Target, an acyl-CoA thioesterase from Chloroflexota: MRRGHYRFGAPVRVRWQECDAQGIAFNGSYLGWLEVAQAEYFRNLGFSIYRVAANGYFDSAVVKVTIEYKAPVRVDEMLDLRARVGRIGNTSLTLEVAIFSESGGPDDPPLTTIESVYVGYYADTGGTRPVPDSIRELVGAWENAGEILPLANFPELAAAQGQ

Starting design, an 87-residue minibinder: GDDDDDDDFRELMRRAYEEVRPEAADQDPDFERDPNAGLTIDFQLKRGGIVDVTLRYTSRITGEEYVARIRFRRNPDDDDVSVEVLN

In silico complex, binder last:
């Protein structure tokens, strides 16, 4: 899938500690970049996934990750981490991530693709819980139209974010 | 999760890769240039502290797939994590 399939992107510079002695990224380093993509995706929509979970609004846990390594990632390369939410189920959310070289052209294929599935849960009981309507609406507006809805439309989420 | 959980998960991934590096990848002439080439990693977190990891390597020369499956299990009575190859 090409870079333009994704509305959201975040830059990351590959560090030496993420790479082997030949300067090629370890396969586990991509989990760190996945977390950056997830966190920055929702920050673009107005909230920190860490803060709202800490304040009791919504907790989620990763339950499945699939990583396809298509081309190497090298030390000191600037990456364009592209992300979209491809699906929201009742209790689940699927984040689709594609990693591009920032210096690459718009038609270049991704270096890596990642699919990550998250499930909402209640921290006190461990039971699964629905994805909040606030998150559905924020994601929907962004994915369908590139619009960021005001967080004030969702008072409980806004309070959990500290706004 | 906190930062300690993230470090634990990265260590499990490292152990999984080291335990089951496909033998056929050693014969791939491009392996040393790109040791991840042709690799797909799928992992699923299950109840009971279980993480199942599937590593799938496709040779760029032959098109053959080499599949390794590993189960990590956190012992609830201590901090140990057991490793079982499921092939």
């Amino acid at each position: 899938m090409r870079r333009g399939h994704y509305r959201f992107g975040a830059p990351v510079r590959v560090r030496w500690q993420e790479c082997d002695a030949q300067g090629i990224a370890f396969n586990g380093s991509y989990l760190g970049w996945l977390e950056v993509a997830q966190a920055e995706y929702f920050r673009n929509l107005g909230f920190s996934i860490y803060r709202v979970a800490a304040n009791g609004y919504f907790d989620s846990a990763v339950v499945k990750v699939t990583i396809e390594y298509k081309a190497p990632v090298r030390v000191d390369e600037m990456l364009d981490l592209r992300a979209r939410v491809g699906r929201i189920g009742n209790t689940s959310l699927t984040l689709e991530v594609a990693i591009f070289s920032e210096s690459g052209g718009p038609d270049d294929p991704p270096l890596t693709t990642i699919e990550s599935v998250y499930v909402g849960y209640y921290a006190d009981t461990g039971g699964t819980r629905p994805v909040p309507d606030s998150i559905r609406e924020l994601v929907g507006a962004w994915e369908n139209a590139g619009e960021i809805l005001p967080l004030a439309n969702f008072p409980e989420l806004a309070a959990a974010q500290g706004q | 999760g906190d930062d300690d959980d993230d470090d634990d998960f990265r260590e499990l991934m490292r152990r999984a890769y080291e335990e089951v590096r496909p033998e056929a990848a050693d014969q791939d002439p491009d392996f040393e240039r790109d040791p991840n080439a042709g690799l797909t990693i799928d992992f699923q977190l299950k109840r009971g502290g279980i993480v199942d990891v599937t590593l799938r390597y496709t040779s760029r020369i032959t098109g053959e797939e080499y599949v390794a499956r590993i189960r990590f299990r956190r012992n609830p009575d201590d901090d140990d994590v057991s490793v079982e190859v499921l092939n």

The site centred on the target strand running from S60 to Y69. The binder's first strand paired with it, with L39, I41, F43 and L45 making backbone hydrogen bonds to target Y69, I67, V65 and V63, respectively. The binder's first helix lay by the target's helical residues L31 and E35, and a binder loop reached target A25 and P72.

All structures and binding outcomes here were computed by a predictive model, not measured. Each variant was made by editing the best binder so far, called the reference, and was compared with it.

## Variant 1

Y17→H replaced a first-helix tyrosine that only grazed target N27. The edit was predicted to leave the complex about as stable, and was not kept. Histidine touched N27 just as lightly, though binder F43 stopped packing against target V65.

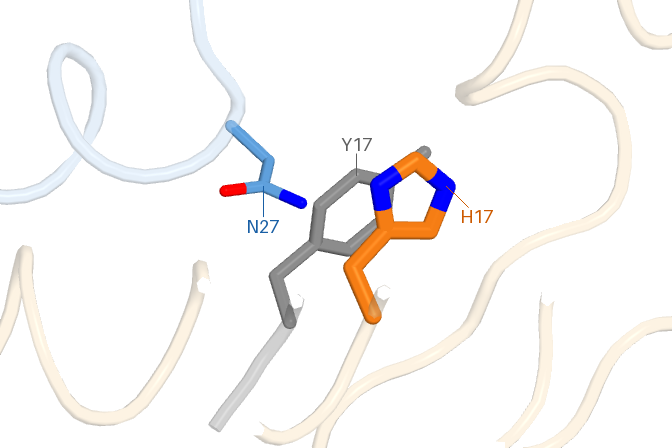
Y17→H beside target N27, with the old side chain in gray, the new in orange and the target in blue. Only one of the repeated predictions is pictured each time, with dashes for its possible hydrogen bonds; the text counts only contacts that most of the models share.

## Variant 2

L39→V, D42→S, F43→R and L45→E all fell on the pairing strand. L39, F43 and L45 had rested against target Y69, V65 and V63, while D42 hydrogen-bonded to target T66.

The set was predicted to destabilize the complex severely, and no reliable pose emerged. Placing charges against two target valines may have been costly, but no edit was tested alone.

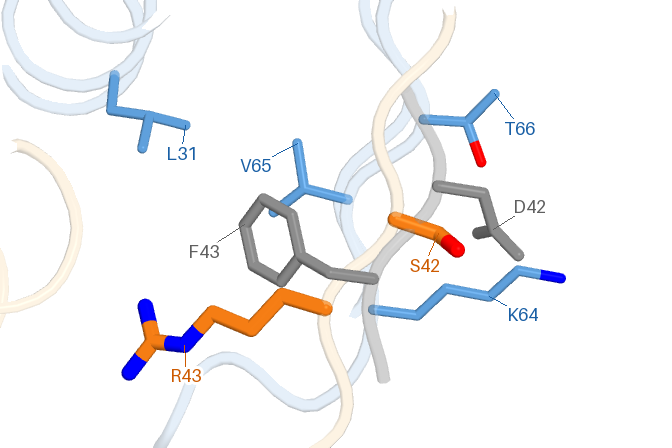
F43→R and D42→S with target L31, K64, V65 and T66.

## Variant 3

This variant combined F9→Y, D34→N, L39→G and Q44→A. Helix residue F9 had brushed target L31, loop residue D34 lay against target P72, and strand residues L39 and Q44 met target Y69 and K64.

A large destabilization was predicted, and the binder could not be placed with confidence. Glycine and alanine both favor strands less than the residues they replaced, so the pairing strand may have loosened.

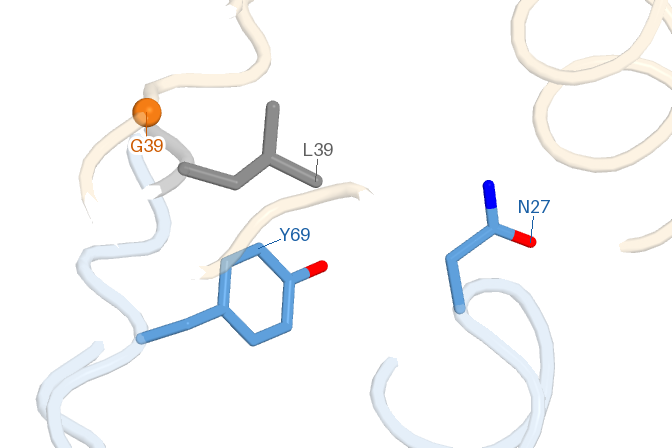
L39→G with target N27 and Y69.

## Variant 4

The loop edits E32→P, D34→L and P35→K came with F43→L on the strand. E32 and P35 had no lasting target contact, D34 touched target P72, and F43 packed against target V65.

Predicted stability hardly moved, and the reference stood. K35 formed a salt bridge with target D20, L34 lost P72, and L43 kept the phenylalanine's contacts. Binder D2 also came near the like-charged target E35, so gains and losses may have cancelled.

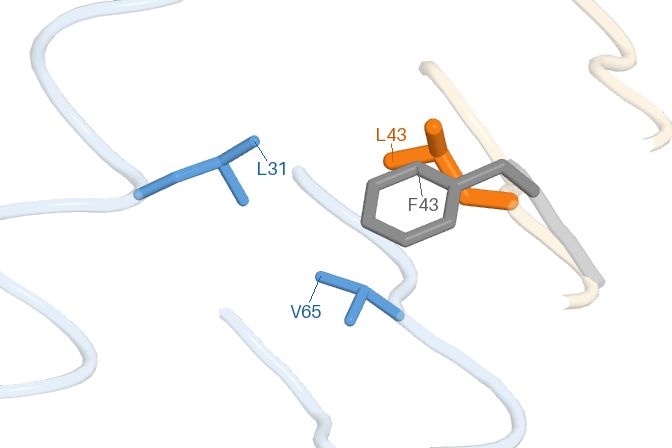
F43→L with target L31 and V65.

## Variant 5

L39→R, I41→F, F43→V and L45→W replaced the backbone-paired strand residues. L39 and I41 had leaned on target Y69, I41 also on target N27, and F43 and L45 on target V65 and V63.

The edits were predicted neither to stabilize nor to destabilize the complex, and were dropped. The backbone pairing survived. W45 spread across target V62 through V65, but V43 no longer packed against V65, F41 lost N27, and binder D42 lost its bond to target T66. The strand apparently tolerated quite different side chains.

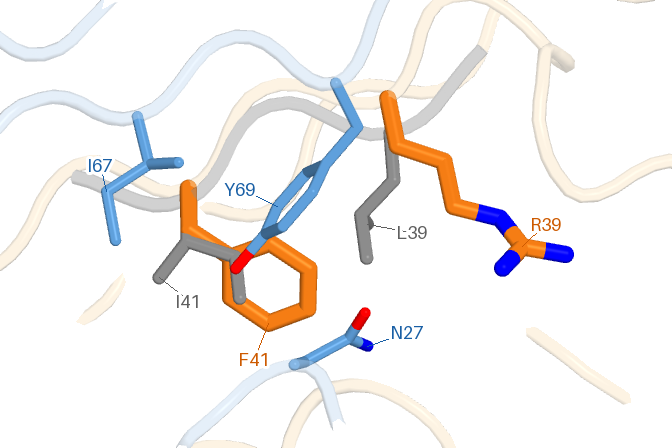
I41→F and L39→R with target N27, I67 and Y69.

## Variant 6

D42→I replaced the strand aspartate that hydrogen-bonded to target T66. This single edit was predicted to stabilize the complex, and the variant became the reference.

I42 packed against target K64 and T66, while binder P35 and L45 gained contact with target I24 and V62, respectively. Isoleucine favors strands and can cover the nonpolar parts of lysine and threonine, which probably outweighed the lost hydrogen bond.

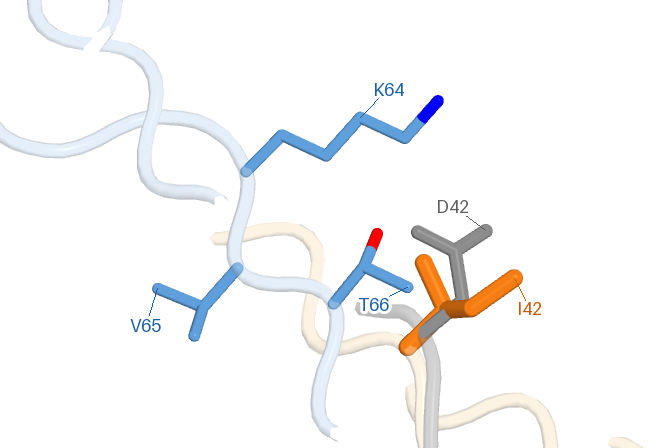
D42→I with target K64, V65 and T66.

## Variant 7

R33→S accompanied L39→M, I41→M and F43→L. Loop residue R33 had skimmed target I24, P72 and R74. L39 and I41 met target Y69, I41 also met target N27, and F43 now nestled among target L31, V65 and I67.

The prediction was a far less stable complex, with no trustworthy pose. F43→L had been tolerated in variant 4, so the flexible methionines, the loss of R33 or the combination seemed likelier causes.

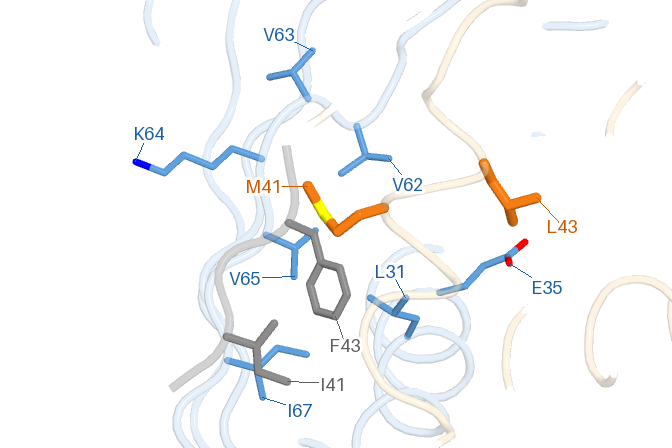
I41→M and F43→L, laid onto the earlier design's pose, with target L31, E35, V62 to V65 and I67.

## Variant 8

M13→F altered a helix residue in faint contact with target N27 and G28. N36→H altered a loop residue that hydrogen-bonded to the backbone of target A25 and lay against target N27 and Y69.

Together they were predicted to destabilize the complex. Yet F13 reached target N27, G28, L31, I67 and Y69, and H36 kept the A25 bond and added one to N27. Binder L45 gained packing against target V63, while P35 lost target I24 and I41 lost target N27. The rings may have crowded their neighbours, but the contacts did not clearly explain the result.

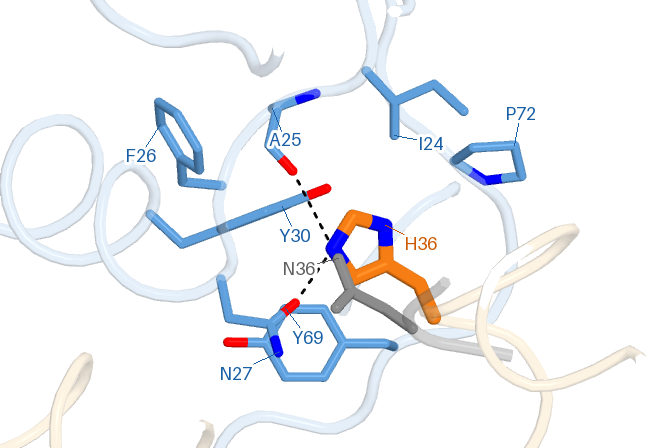
N36→H with target I24, A25, F26, N27, Y30, Y69 and P72.

## Variant 9

D4→Y changed a loop residue with no steady partner. L45→F changed a strand residue that touched target V62 and paired with the backbone of target V63.

The pair was predicted to stabilize the complex, and both edits were carried forward. F45 kept the pairing and covered target V62, V63 and V65, whereas Y4 found no lasting contact. A nonpolar ring on this valine patch was the likelier source of the gain, though it was not isolated.

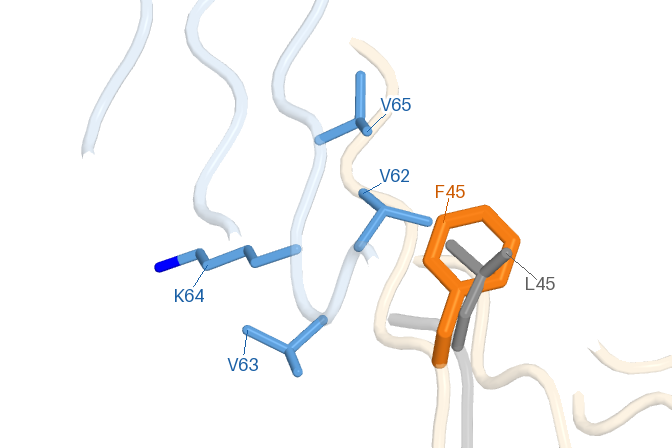
L45→F with target V62, V63, K64 and V65.

## Variant 10

L39→F and F45→Y edited opposite ends of the paired stretch, where L39 had packed against target Y69 and F45 against target V62, V63 and V65.

The complex was predicted to lose stability. Both backbone bonds held, but F39 no longer packed against Y69 and Y45 lost V65. A hydroxyl may have suited the valine patch poorly, although the ring at 39 could also have contributed.

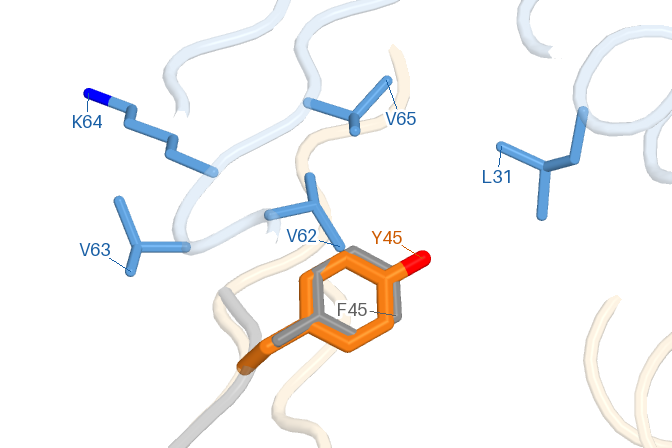
F45→Y with target L31 and V62 to V65.

## Variant 11

The edits were F9→S, R33→Q, L39→V and F45→N. F9 had rested on target L31, R33 sat near the like-charged target R74, L39 met target Y69, and F45 covered the valine patch.

They were predicted to destabilize the complex greatly, leaving no dependable pose. Exchanging two phenylalanines for small polar residues plausibly removed nonpolar packing. As in variant 2, however, the polar residue at 45 arrived with L39→V, so their effects could not be separated.

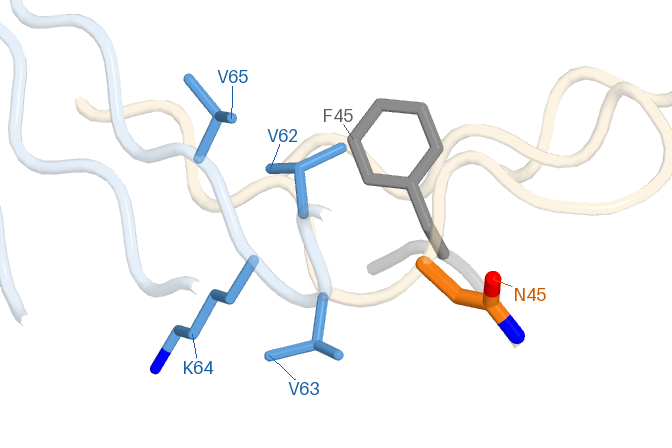
F45→N, laid onto the earlier design's pose, with target V62 to V65.

## Variant 12

L39→A and F45→I shrank the side chains lying on target Y69 and on the valine patch. No appreciable change in stability was predicted, so the reference remained.

A39 kept only its backbone bond, and I45 packed against target V63 alone. Elsewhere, binder G38 gained a backbone bond to Y69, I41 settled against target I67, and R33 moved away from target R74. These adjustments may have offset the lost packing.

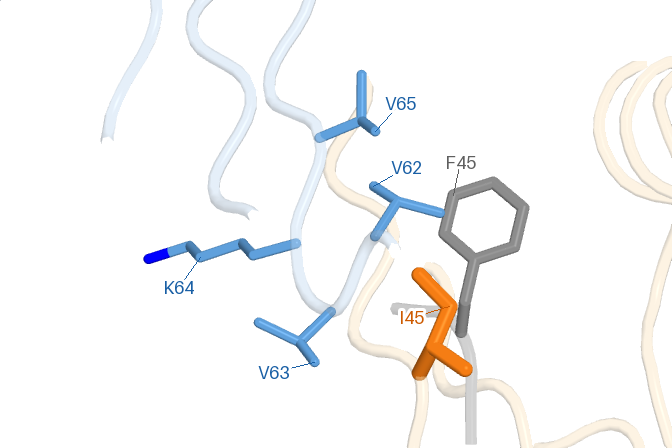
F45→I with target V62, V63, K64 and V65.

## Variant 13

L39→I and F45→L again replaced the leucine on target Y69 and the phenylalanine over target V62, V63 and V65. This combination was predicted to destabilize the complex.

I39 preserved the Y69 contacts, but L45 reached only V63, and binder N36 stopped packing against target N27. Coverage of the valines shrank as in variant 12, here without new strand contacts, which may account for the difference.

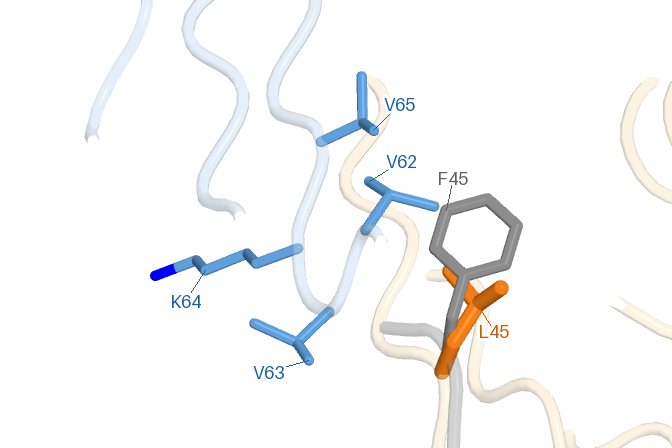
F45→L with target V62, V63, K64 and V65.

## Variant 14

F9→R and Y17→I in the helix were joined by A37→R in the loop and L39→I on the strand. F9 had packed against target L31, Y17 grazed target N27, A37 had no steady partner, and L39 lay on target Y69.

The edits were predicted to stabilize the complex, and all four entered the reference. The pose shifted. R9 lay against target V62 and hydrogen-bonded to its backbone, and I17 packed against target N27, G28 and L31. R37 only brushed target Y69 and K70, while I39 kept just the backbone bond.

Binder Y4 now reached target A61 and Y121, although N36 and I42 lost their packing with target N27 and K64. A better-seated helix was a plausible explanation, but no single edit could be credited.

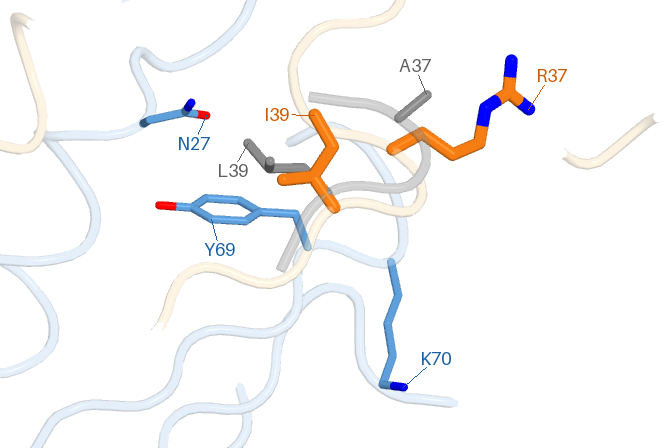
L39→I and A37→R with target N27, Y69 and K70.

## Variant 15

D6→W replaced a helix residue that touched target A61 and hydrogen-bonded to the backbone of target V62. N36→Y replaced the loop residue that bonded to target A25 and leaned on target Y69.

Predicted stability was much the same, and neither edit was kept. W6 bonded to target E35 and packed against E35 and V62, while Y36 bonded to target D20 and touched target I24. Binder Y4 changed partners, R21 gained a bond to target N27, and R10 lost one to target Q38. One set of contacts seemed to have been traded for a comparable one.

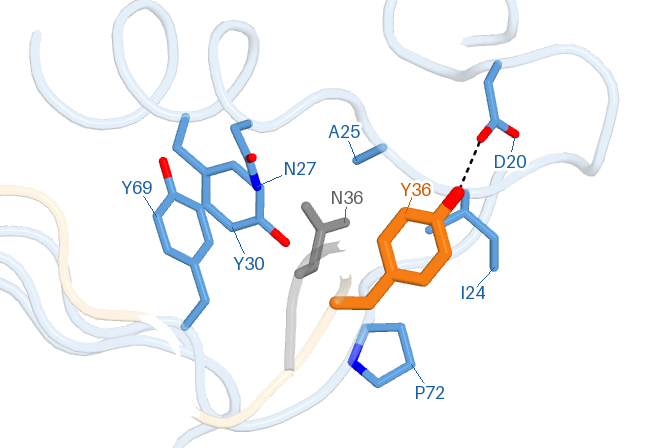
N36→Y with target D20, I24, A25, N27, Y30, Y69 and P72.

## Variant 16

R14→E, R15→E and P22→A lay in the helix, and Q44→E on the strand. R14 had lightly touched target L31, R15 and P22 had no steady contacts, and Q44 packed against target K64.

A more stable complex was predicted, and this variant became the reference. The edited positions kept much the same contacts. Binder R21 gained a hydrogen bond to target N27, while Y4, R10 and I17 lost contact with target T128, Q38 and G28, respectively.

The contacts did not readily explain the gain. E44 may have complemented the charge of K64, though no salt bridge appeared, and replacing proline with alanine may have steadied the helix.

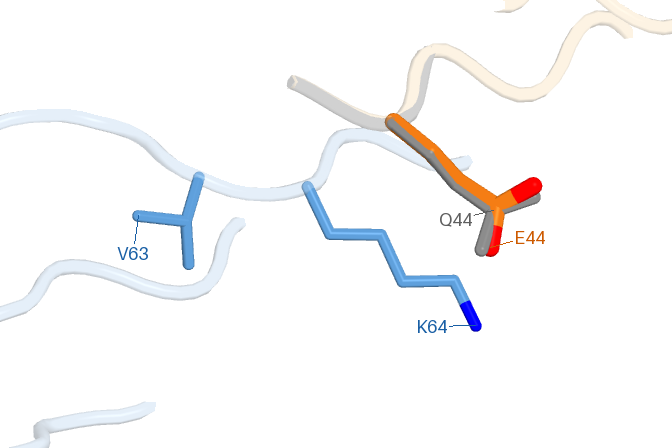
Q44→E with target V63 and K64.

## Variant 17

R10→M and M13→Y changed the helix face, where R10 had formed a salt bridge with target E35 and M13 had packed against target L31 and V65.

The edits were predicted to destabilize the complex. M10 merely grazed target G28, Y13 kept L31 but not V65, and binder R9 lost its bond to target V62. Losing the salt bridge probably mattered, and, as in variant 8, a ring at 13 may have fitted less well than methionine.

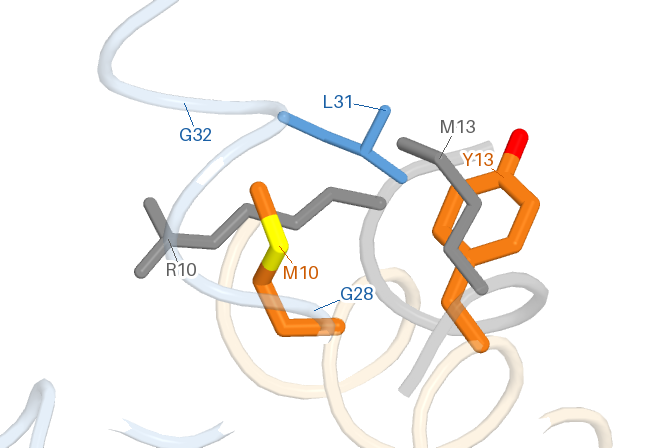
M13→Y and R10→M, with the old binder laid onto the new pose, beside target G28, L31 and G32.

## Variant 18

R21→V replaced the helix arginine that hydrogen-bonded to target N27, and F43→L replaced the ring on target V65. Stability was predicted to be essentially unchanged, and the reference was retained.

V21 scarcely reached N27, L43 kept both pairing and packing with V65, and binder I17 gained packing against target G28 and L31. The R21 bond therefore appeared dispensable, or its loss was compensated.

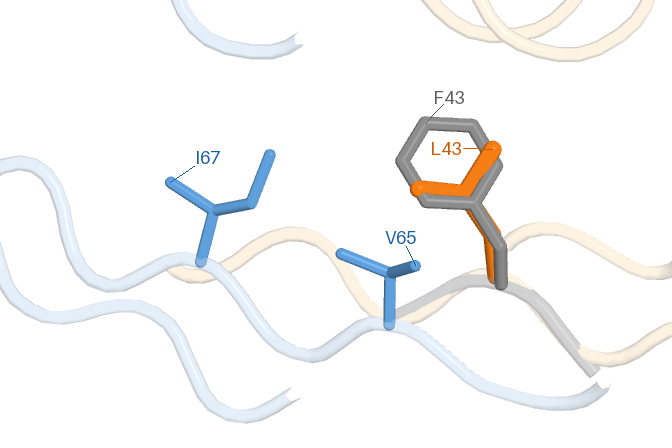
F43→L with target V65 and I67.

## The final design

The best design was variant 16: GDDYDDDDRRELMEEAIEEVRAEAADQDPDFERDPNRGITIIFEFKRGGIVDVTLRYTSRITGEEYVARIRFRRNPDDDDVSVEVLN

It carried D4→Y, F9→R, R14→E, R15→E, Y17→I, P22→A, A37→R, L39→I, D42→I, Q44→E and L45→F. Together these were predicted to stabilize the complex greatly relative to the start, and the interface was modelled with confidence.

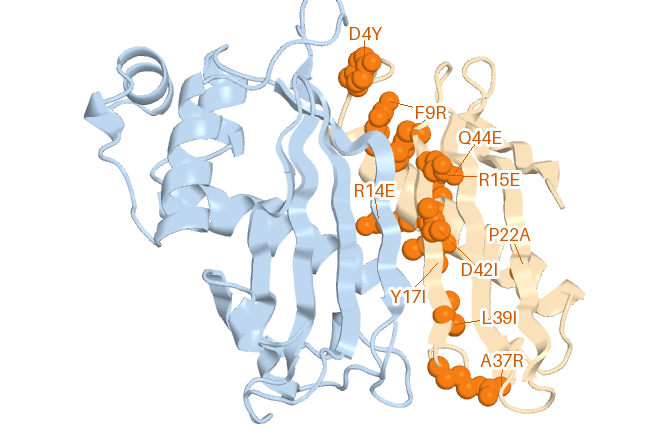
The whole final complex, with the target in pale blue, the binder in pale orange and side chains that differ from the start as orange spheres.

## What the target wanted from a binder

The predictions favored a binder strand paired through positions 39, 41, 43 and 45 with target Y69, I67, V65 and V63. The clearest side-chain preference was isoleucine over aspartate at 42, beside target T66, the only gain traced to a single edit. Phenylalanine at 45 suited the target's valine patch, nonpolar residues served at 41 and 43, and glutamate at 44 was compatible with target K64. Position 39 showed no simple side-chain preference.

On the binder helix, the favored design placed arginine at 9 by the backbone of target V62, arginine at 10 opposite target E35, methionine at 13 on target L31 and V65, and isoleucine at 17 by target N27. Asparagine at 36 tied the loop to target A25 and N27.

The predictions disfavored variants with polar or charged residues at 45, arginine at 43, glycine at 39, methionines at both 39 and 41, aromatic rings at 13, or methionine in place of the salt-bridging R10. Each came with other edits, so these cautions remained inferences.